Q: A lone tryptophan marks the site on our target, the VWFC domain of bovine CCN family member 2. The target sequence is: APCVFGGTVYQSGESFQSSCKYQCTCLDGSVGCVPLCSVDVRLPSPDCPFPRRVKLPGKCCEEWVCD

The starting design, an 80-residue minibinder, is: SARLRAALRRNIRELARQGMPPAALAYAERALQKVVNQLEAWVEREGESEEELAERILEEARDQILDMWRELGESFALSN

Structure prediction before any mutation:
Amino acid sequence: APCVFGGTVYQSGESFQSSCKYQCTCLDGSVGCVPLCSVDVRLPSPDCPFPRRVKLPGKCCEEWVCD
Amino acid sequence: SARLRAALRRNIRELARQGMPPAALAYAERALQKVVNQLEAWVEREGESEEELAERILEEARDQILDMWRELGESFALSN
Repeated sequence: APCVFGGTVYQSGESFQSSCKYQCTCLDGSVGCVPLCSVDVRLPSPDCPFPRRVKLPGKCCEEWVCD
Repeated sequence: SARLRAALRRNIRELARQGMPPAALAYAERALQKVVNQLEAWVEREGESEEELAERILEEARDQILDMWRELGESFALSN
């Protein structure tokens, strides 16, 4: 069975990237996605007293910035 | 650190309260456990005075996972 995701039709077994943030696969009418922006690799430096998560220009994934 | 492990359990309970299904919770637990491991290394090196910062970072990581689930719904984490 095909999948409809984000307004696009995908066939069963088809893999695609949903925006820059997710890698997805259609399996028998169901879409499963995993994030391409890893939570554990994005941790801030230990020396950062007030880390904040921001979206930077030209970068797909949000990054930690230090105030 | 017992404080960080308690925080992990608390954050997983919050995700479950938000309605995350078991497959998404399993992903969340794996991802947040990796974050906790990194944070425990910080606390061990820098001292227990850093546990409050570590808890804030863990909560931000929890919020990232929640945002991903809100964007993807039932599609979240099914292929892993």

How are candidates judged?

A: Structures and binding outcomes alike are computed, not measured. The starting design has no reliable placement on the target.

Q: Would D67E in the binder's third helix, with E74D in a loop, tighten or loosen its grip?

A: Loosen it slightly, the predictions say. Both substitutions keep the negative charge and alter only length. Neither design docks convincingly, so contacts can't explain the difference, and the starting design stays.

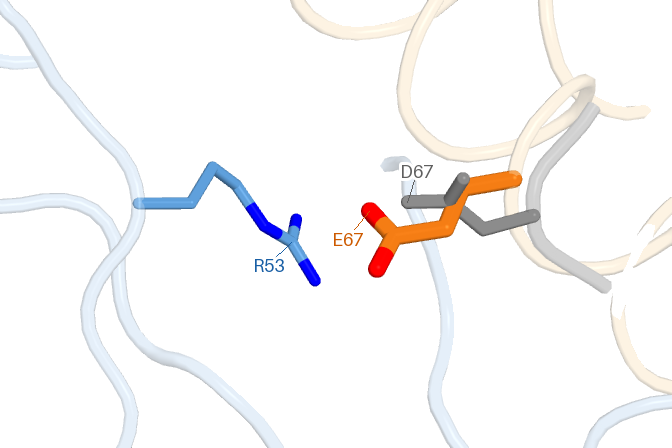
D67E is shown with target Arg53, with the old side chain gray, the new one orange and the target blue. Only one of the repeated predictions is pictured each time, with dashes for its possible hydrogen bonds; the text goes by what most predictions agree on, which may be fewer bonds.

Q: Does W42Y, in the second helix, improve binding?

A: Yes, predicted binding improves greatly, making this the best design so far. The binder now takes a defined position, with its Tyr42 against target Leu43. The smaller ring may fit this hydrophobic loop better than tryptophan does.

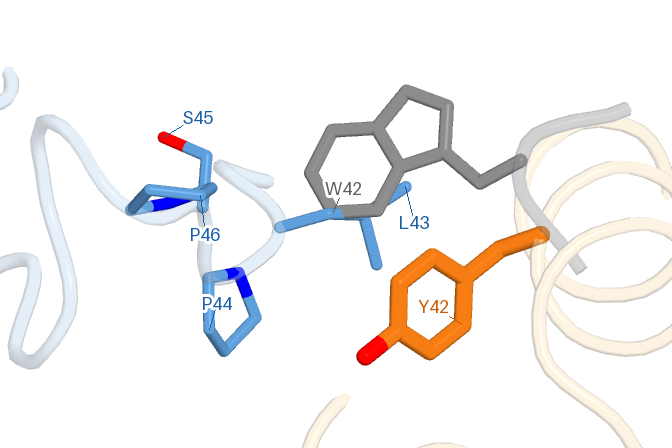
W42Y is shown with target Leu43, Pro44, Ser45 and Pro46.

Q: Is the Y42I candidate worse at binding than the best design so far?

A: Yes, far worse in the predictions. The ring that lies on target Leu43 is gone, and so is any dependable docking. Isoleucine is hydrophobic too, so tyrosine's shape, reach or hydroxyl probably matters. Tyrosine stays.

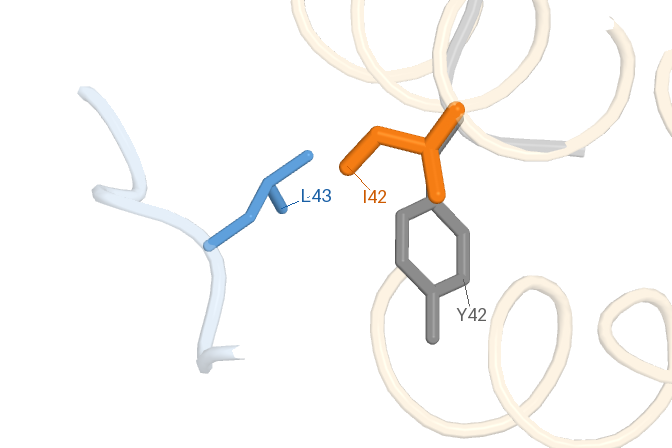
Y42I is shown with target Leu43, the old binder overlaid on the new pose.

Q: Is Q64Y, in the third helix, an improvement or a regression?

A: A large predicted regression, so it is dropped. Binder Gln64 hydrogen-bonds to the backbone of target Asp40 and rests against Arg53. Tyrosine touches target Val39, Arg53 and Glu62 but loses that bond, while binder Met68 leaves target Val39. Extra bulk seems a poor trade for a well-placed amide.

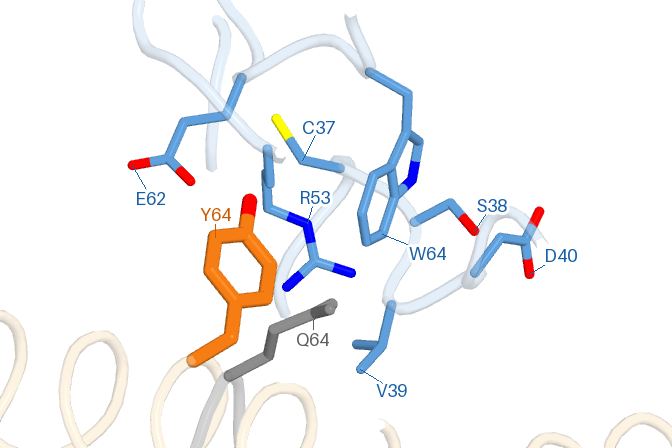
Q64Y is shown with target Val39, Asp40, Arg53 and Glu62.

Q: Does A77F, in the binder's tail loop, make a stronger or weaker binder?

A: Neither; predicted binding is about level, and alanine stays. Both residues form a backbone hydrogen bond with target Cys33. The ring adds packing against target Val31 and Gly32, perhaps offset by losses elsewhere, including second-helix contacts with target Pro35 and Val39.

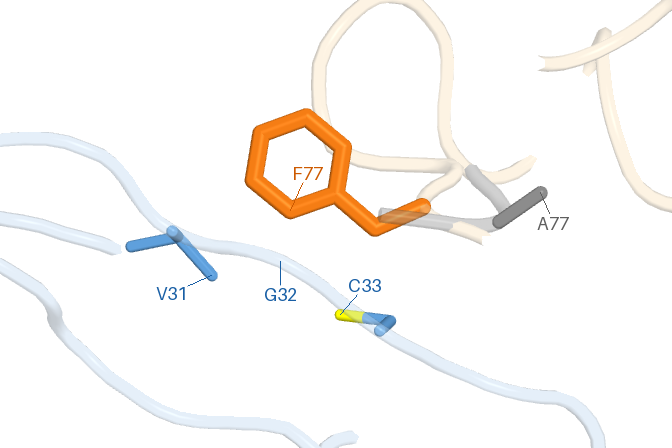
A77F is shown with target Val31, Gly32 and Cys33.

Q: Would A61P, in the third helix, tighten or loosen the grip?

A: Loosen it greatly, as modelled, so this candidate is set aside. Binder Ala61 grazes target Val39 and Val41, whereas the proline version finds no credible placement. Proline can strain a helix, though the contacts don't establish that as the cause.

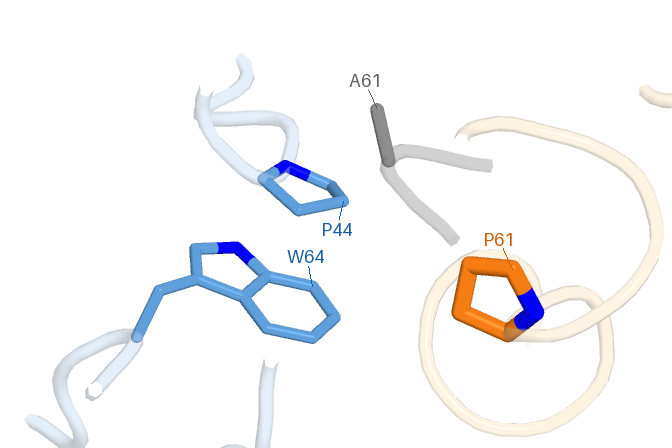
A61P is shown with target Pro44 and Trp64, the old binder overlaid on the new pose.

Q: Does F76E, in the tail, improve on the best design so far?

A: Yes, computed binding improves, and the substitution is kept. Binder Phe76 lies against target Pro35, while glutamate only brushes Val31. Binder Ser75 loses its hold on that strand, but binder Leu72 and Ala77 now reach target Phe5, and the alanine also meets target Val31. The gain plausibly comes from this reseating of the tail.

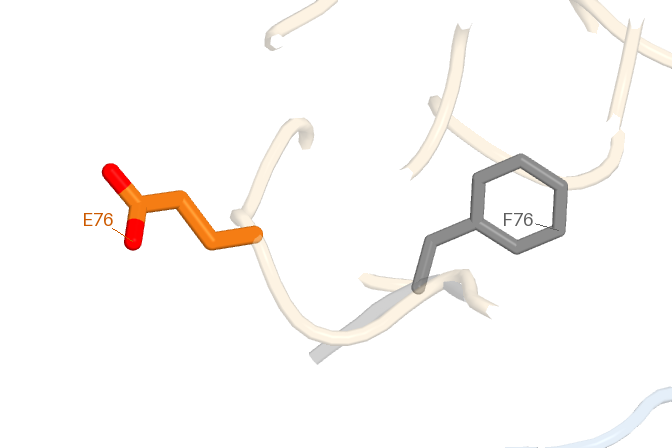
F76E is shown with the old binder overlaid on the new pose and no target residue near enough to draw.

Q: Is a candidate with E48P and M68E, both in the third helix, worse at binding?

A: Yes, it is predicted to be far worse, with no trustworthy docking, and both are dropped. Binder Glu48 has no lasting target contact, but Met68 nestles against target Tyr22, Pro35 and Val39. A charge would suit that hydrophobic patch poorly, although the proline could also be responsible.

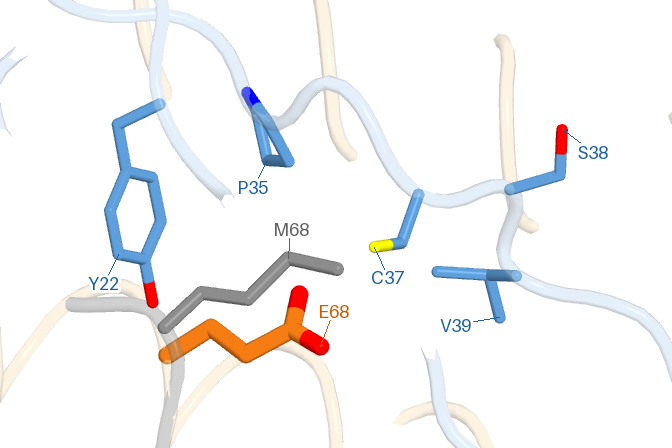
M68E is shown with target Tyr22, Pro35 and Val39.

Q: Is K34R in the second helix, together with A61P, an improvement or a regression?

A: A slight predicted improvement, and both carry forward. Binder Arg34 skims target Val39, where lysine makes no steady contact, and binder Pro61 sits more fully on target Val41 than alanine does. Binder Glu60 gains a salt bridge to target Arg53 and contact with Trp64, though binder Gln64 loses a hydrogen bond to that arginine. Proline's effect evidently depends on context: the binder now also has Arg34 and Glu76, and neither new substitution can take sole credit.

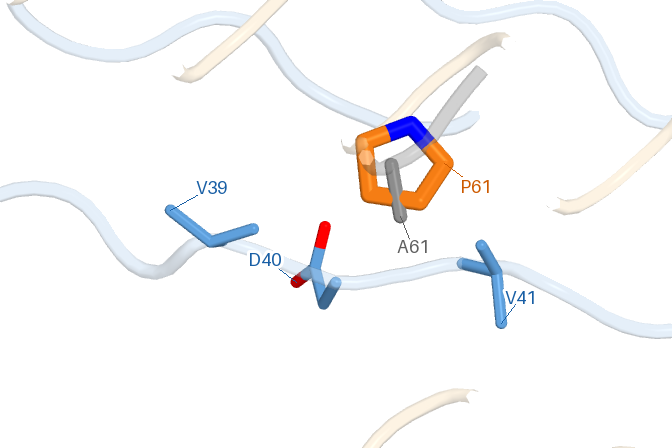
A61P is shown with target Val39, Asp40 and Val41.

Q: Do L72M in the third helix and A77I in the tail make a stronger or weaker binder?

A: Weaker, by prediction, so neither stays. Methionine keeps leucine's contacts with target Tyr22 and Cys33 but trades Phe5 for Pro35. Isoleucine also moves to target Pro35, giving up alanine's packing and its backbone bond to Cys33. Leaving target Phe5 may be costly, but the two substitutions can't be separated.

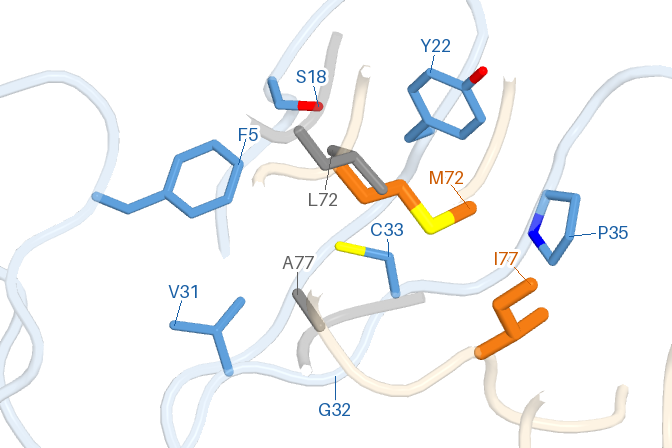
L72M and A77I are shown with target Phe5, Tyr22, Cys33 and Pro35.

Q: Would A31E in the second helix and L53Y in the third tighten or loosen the grip?

A: They are expected to loosen it, and are not kept. Glutamate touches target Val39 as alanine does, and tyrosine covers target Pro44 more than leucine, while binder Ile57 loses that proline. A charge beside valine may be unfavorable, but mixed gains and losses elsewhere leave the cause unclear.

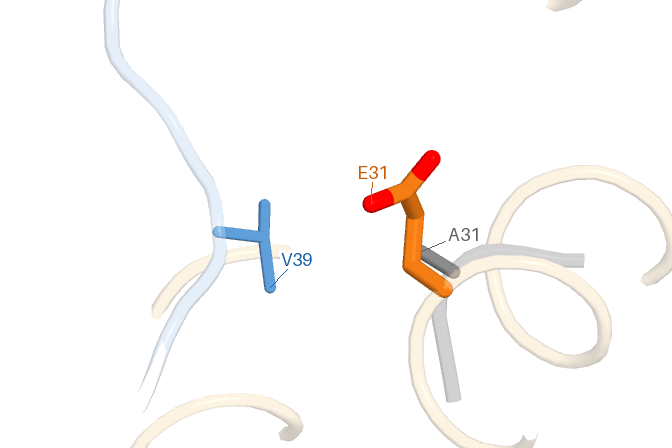
A31E is shown with target Val39.

Q: Does A77P improve binding?

A: No, predicted binding falls sharply. Binder Ala77 fits against target Phe5, Val31 and Cys33, whereas proline only grazes Val31, Gly32 and Cys33. The backbone bond to target Cys33 disappears, plausibly because proline lacks an amide hydrogen and constrains the chain. Alanine stays.

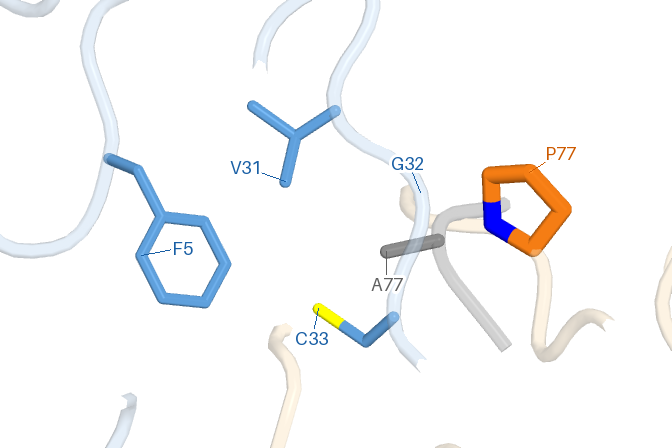
A77P is shown with target Phe5, Val31, Gly32 and Cys33.

Q: Is the A77S candidate worse than the best design so far?

A: Yes, far worse as computed, so it too is dropped. Serine keeps the backbone bond to target Cys33 but loses alanine's packing, and binder Glu60 loses its salt bridge. The bond alone seems insufficient, and a hydroxyl probably suits this nonpolar spot poorly.

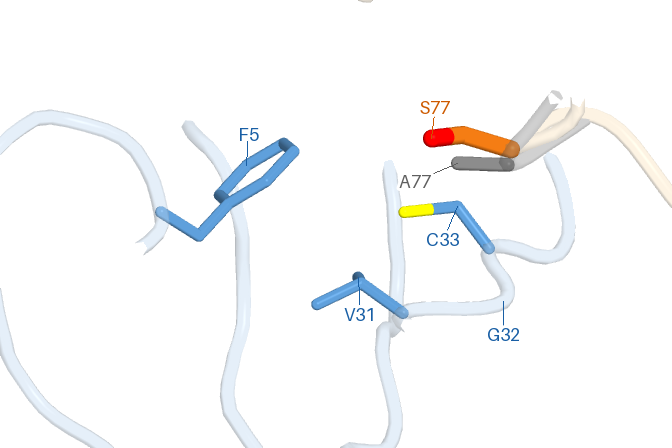
A77S is shown with target Phe5, Val31, Gly32 and Cys33.

Q: Is Q64W an improvement or a regression?

A: A large regression in the predictions, so glutamine stays. Its hold on the target's Asp40 backbone and Arg53 gives way to no reliable placement at all. As with tyrosine, a bulky ring seems unable to replace the amide.

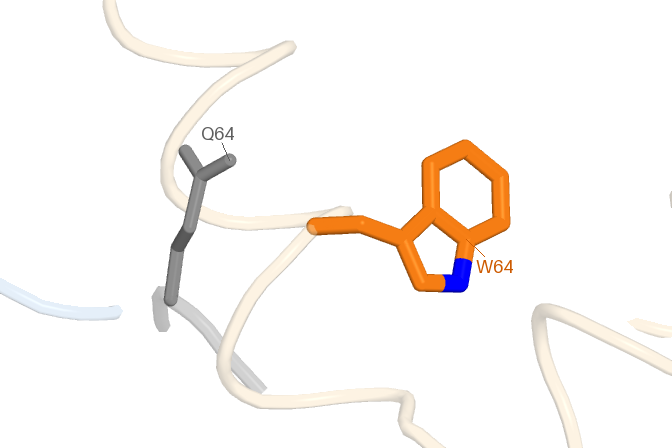
Q64W is shown with the old binder overlaid on the new pose and no target residue near enough to draw.

Q: Which design comes out best overall?

A: The one carrying K34R, W42Y, A61P and F76E: SARLRAALRRNIRELARQGMPPAALAYAERALQRVVNQLEAYVEREGESEEELAERILEEPRDQILDMWRELGESEALSN

It is predicted to bind far better than the start, with moderate confidence in its interface.

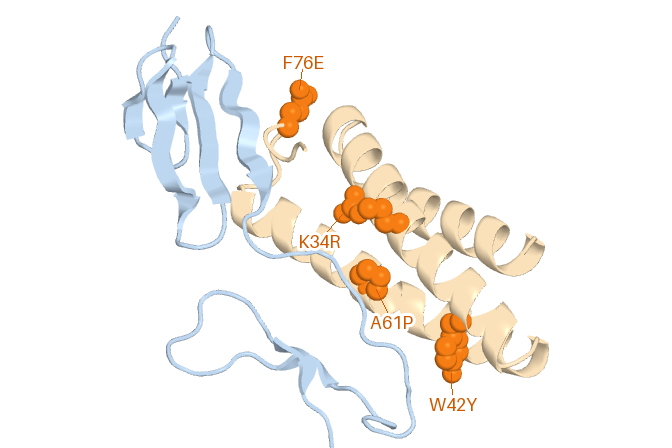
The final complex is shown with the target pale blue, the binder pale orange and the substituted side chains as orange spheres.

Q: What does this target want from a binder?

A: The predictions favor hydrophobic cover of two areas. On the target's loop, binder Tyr42 meets Leu43 and Pro44, while binder Ala31, Val35, Ile57, Pro61 and Ile65 cover target Val39 and Val41. On the strands, binder Met68, Leu72 and Ala77 cover the patch around target Phe5, Tyr22 and Pro35.

They also favor polar anchors: binder Gln64 bonded to the target's Asp40 backbone, and binder Ala77 and Ser79 to its Cys33 backbone. Binder Glu60 and Glu71 pair with target Arg53 and Lys21, though neither is tested directly.

In the binder, the predictions argue against tryptophan or isoleucine at 42, large aromatics at 64, and proline or serine at 77. Less certainly, they discourage negative charge at 31 and 68, and they accept proline at 61 only alongside other changes.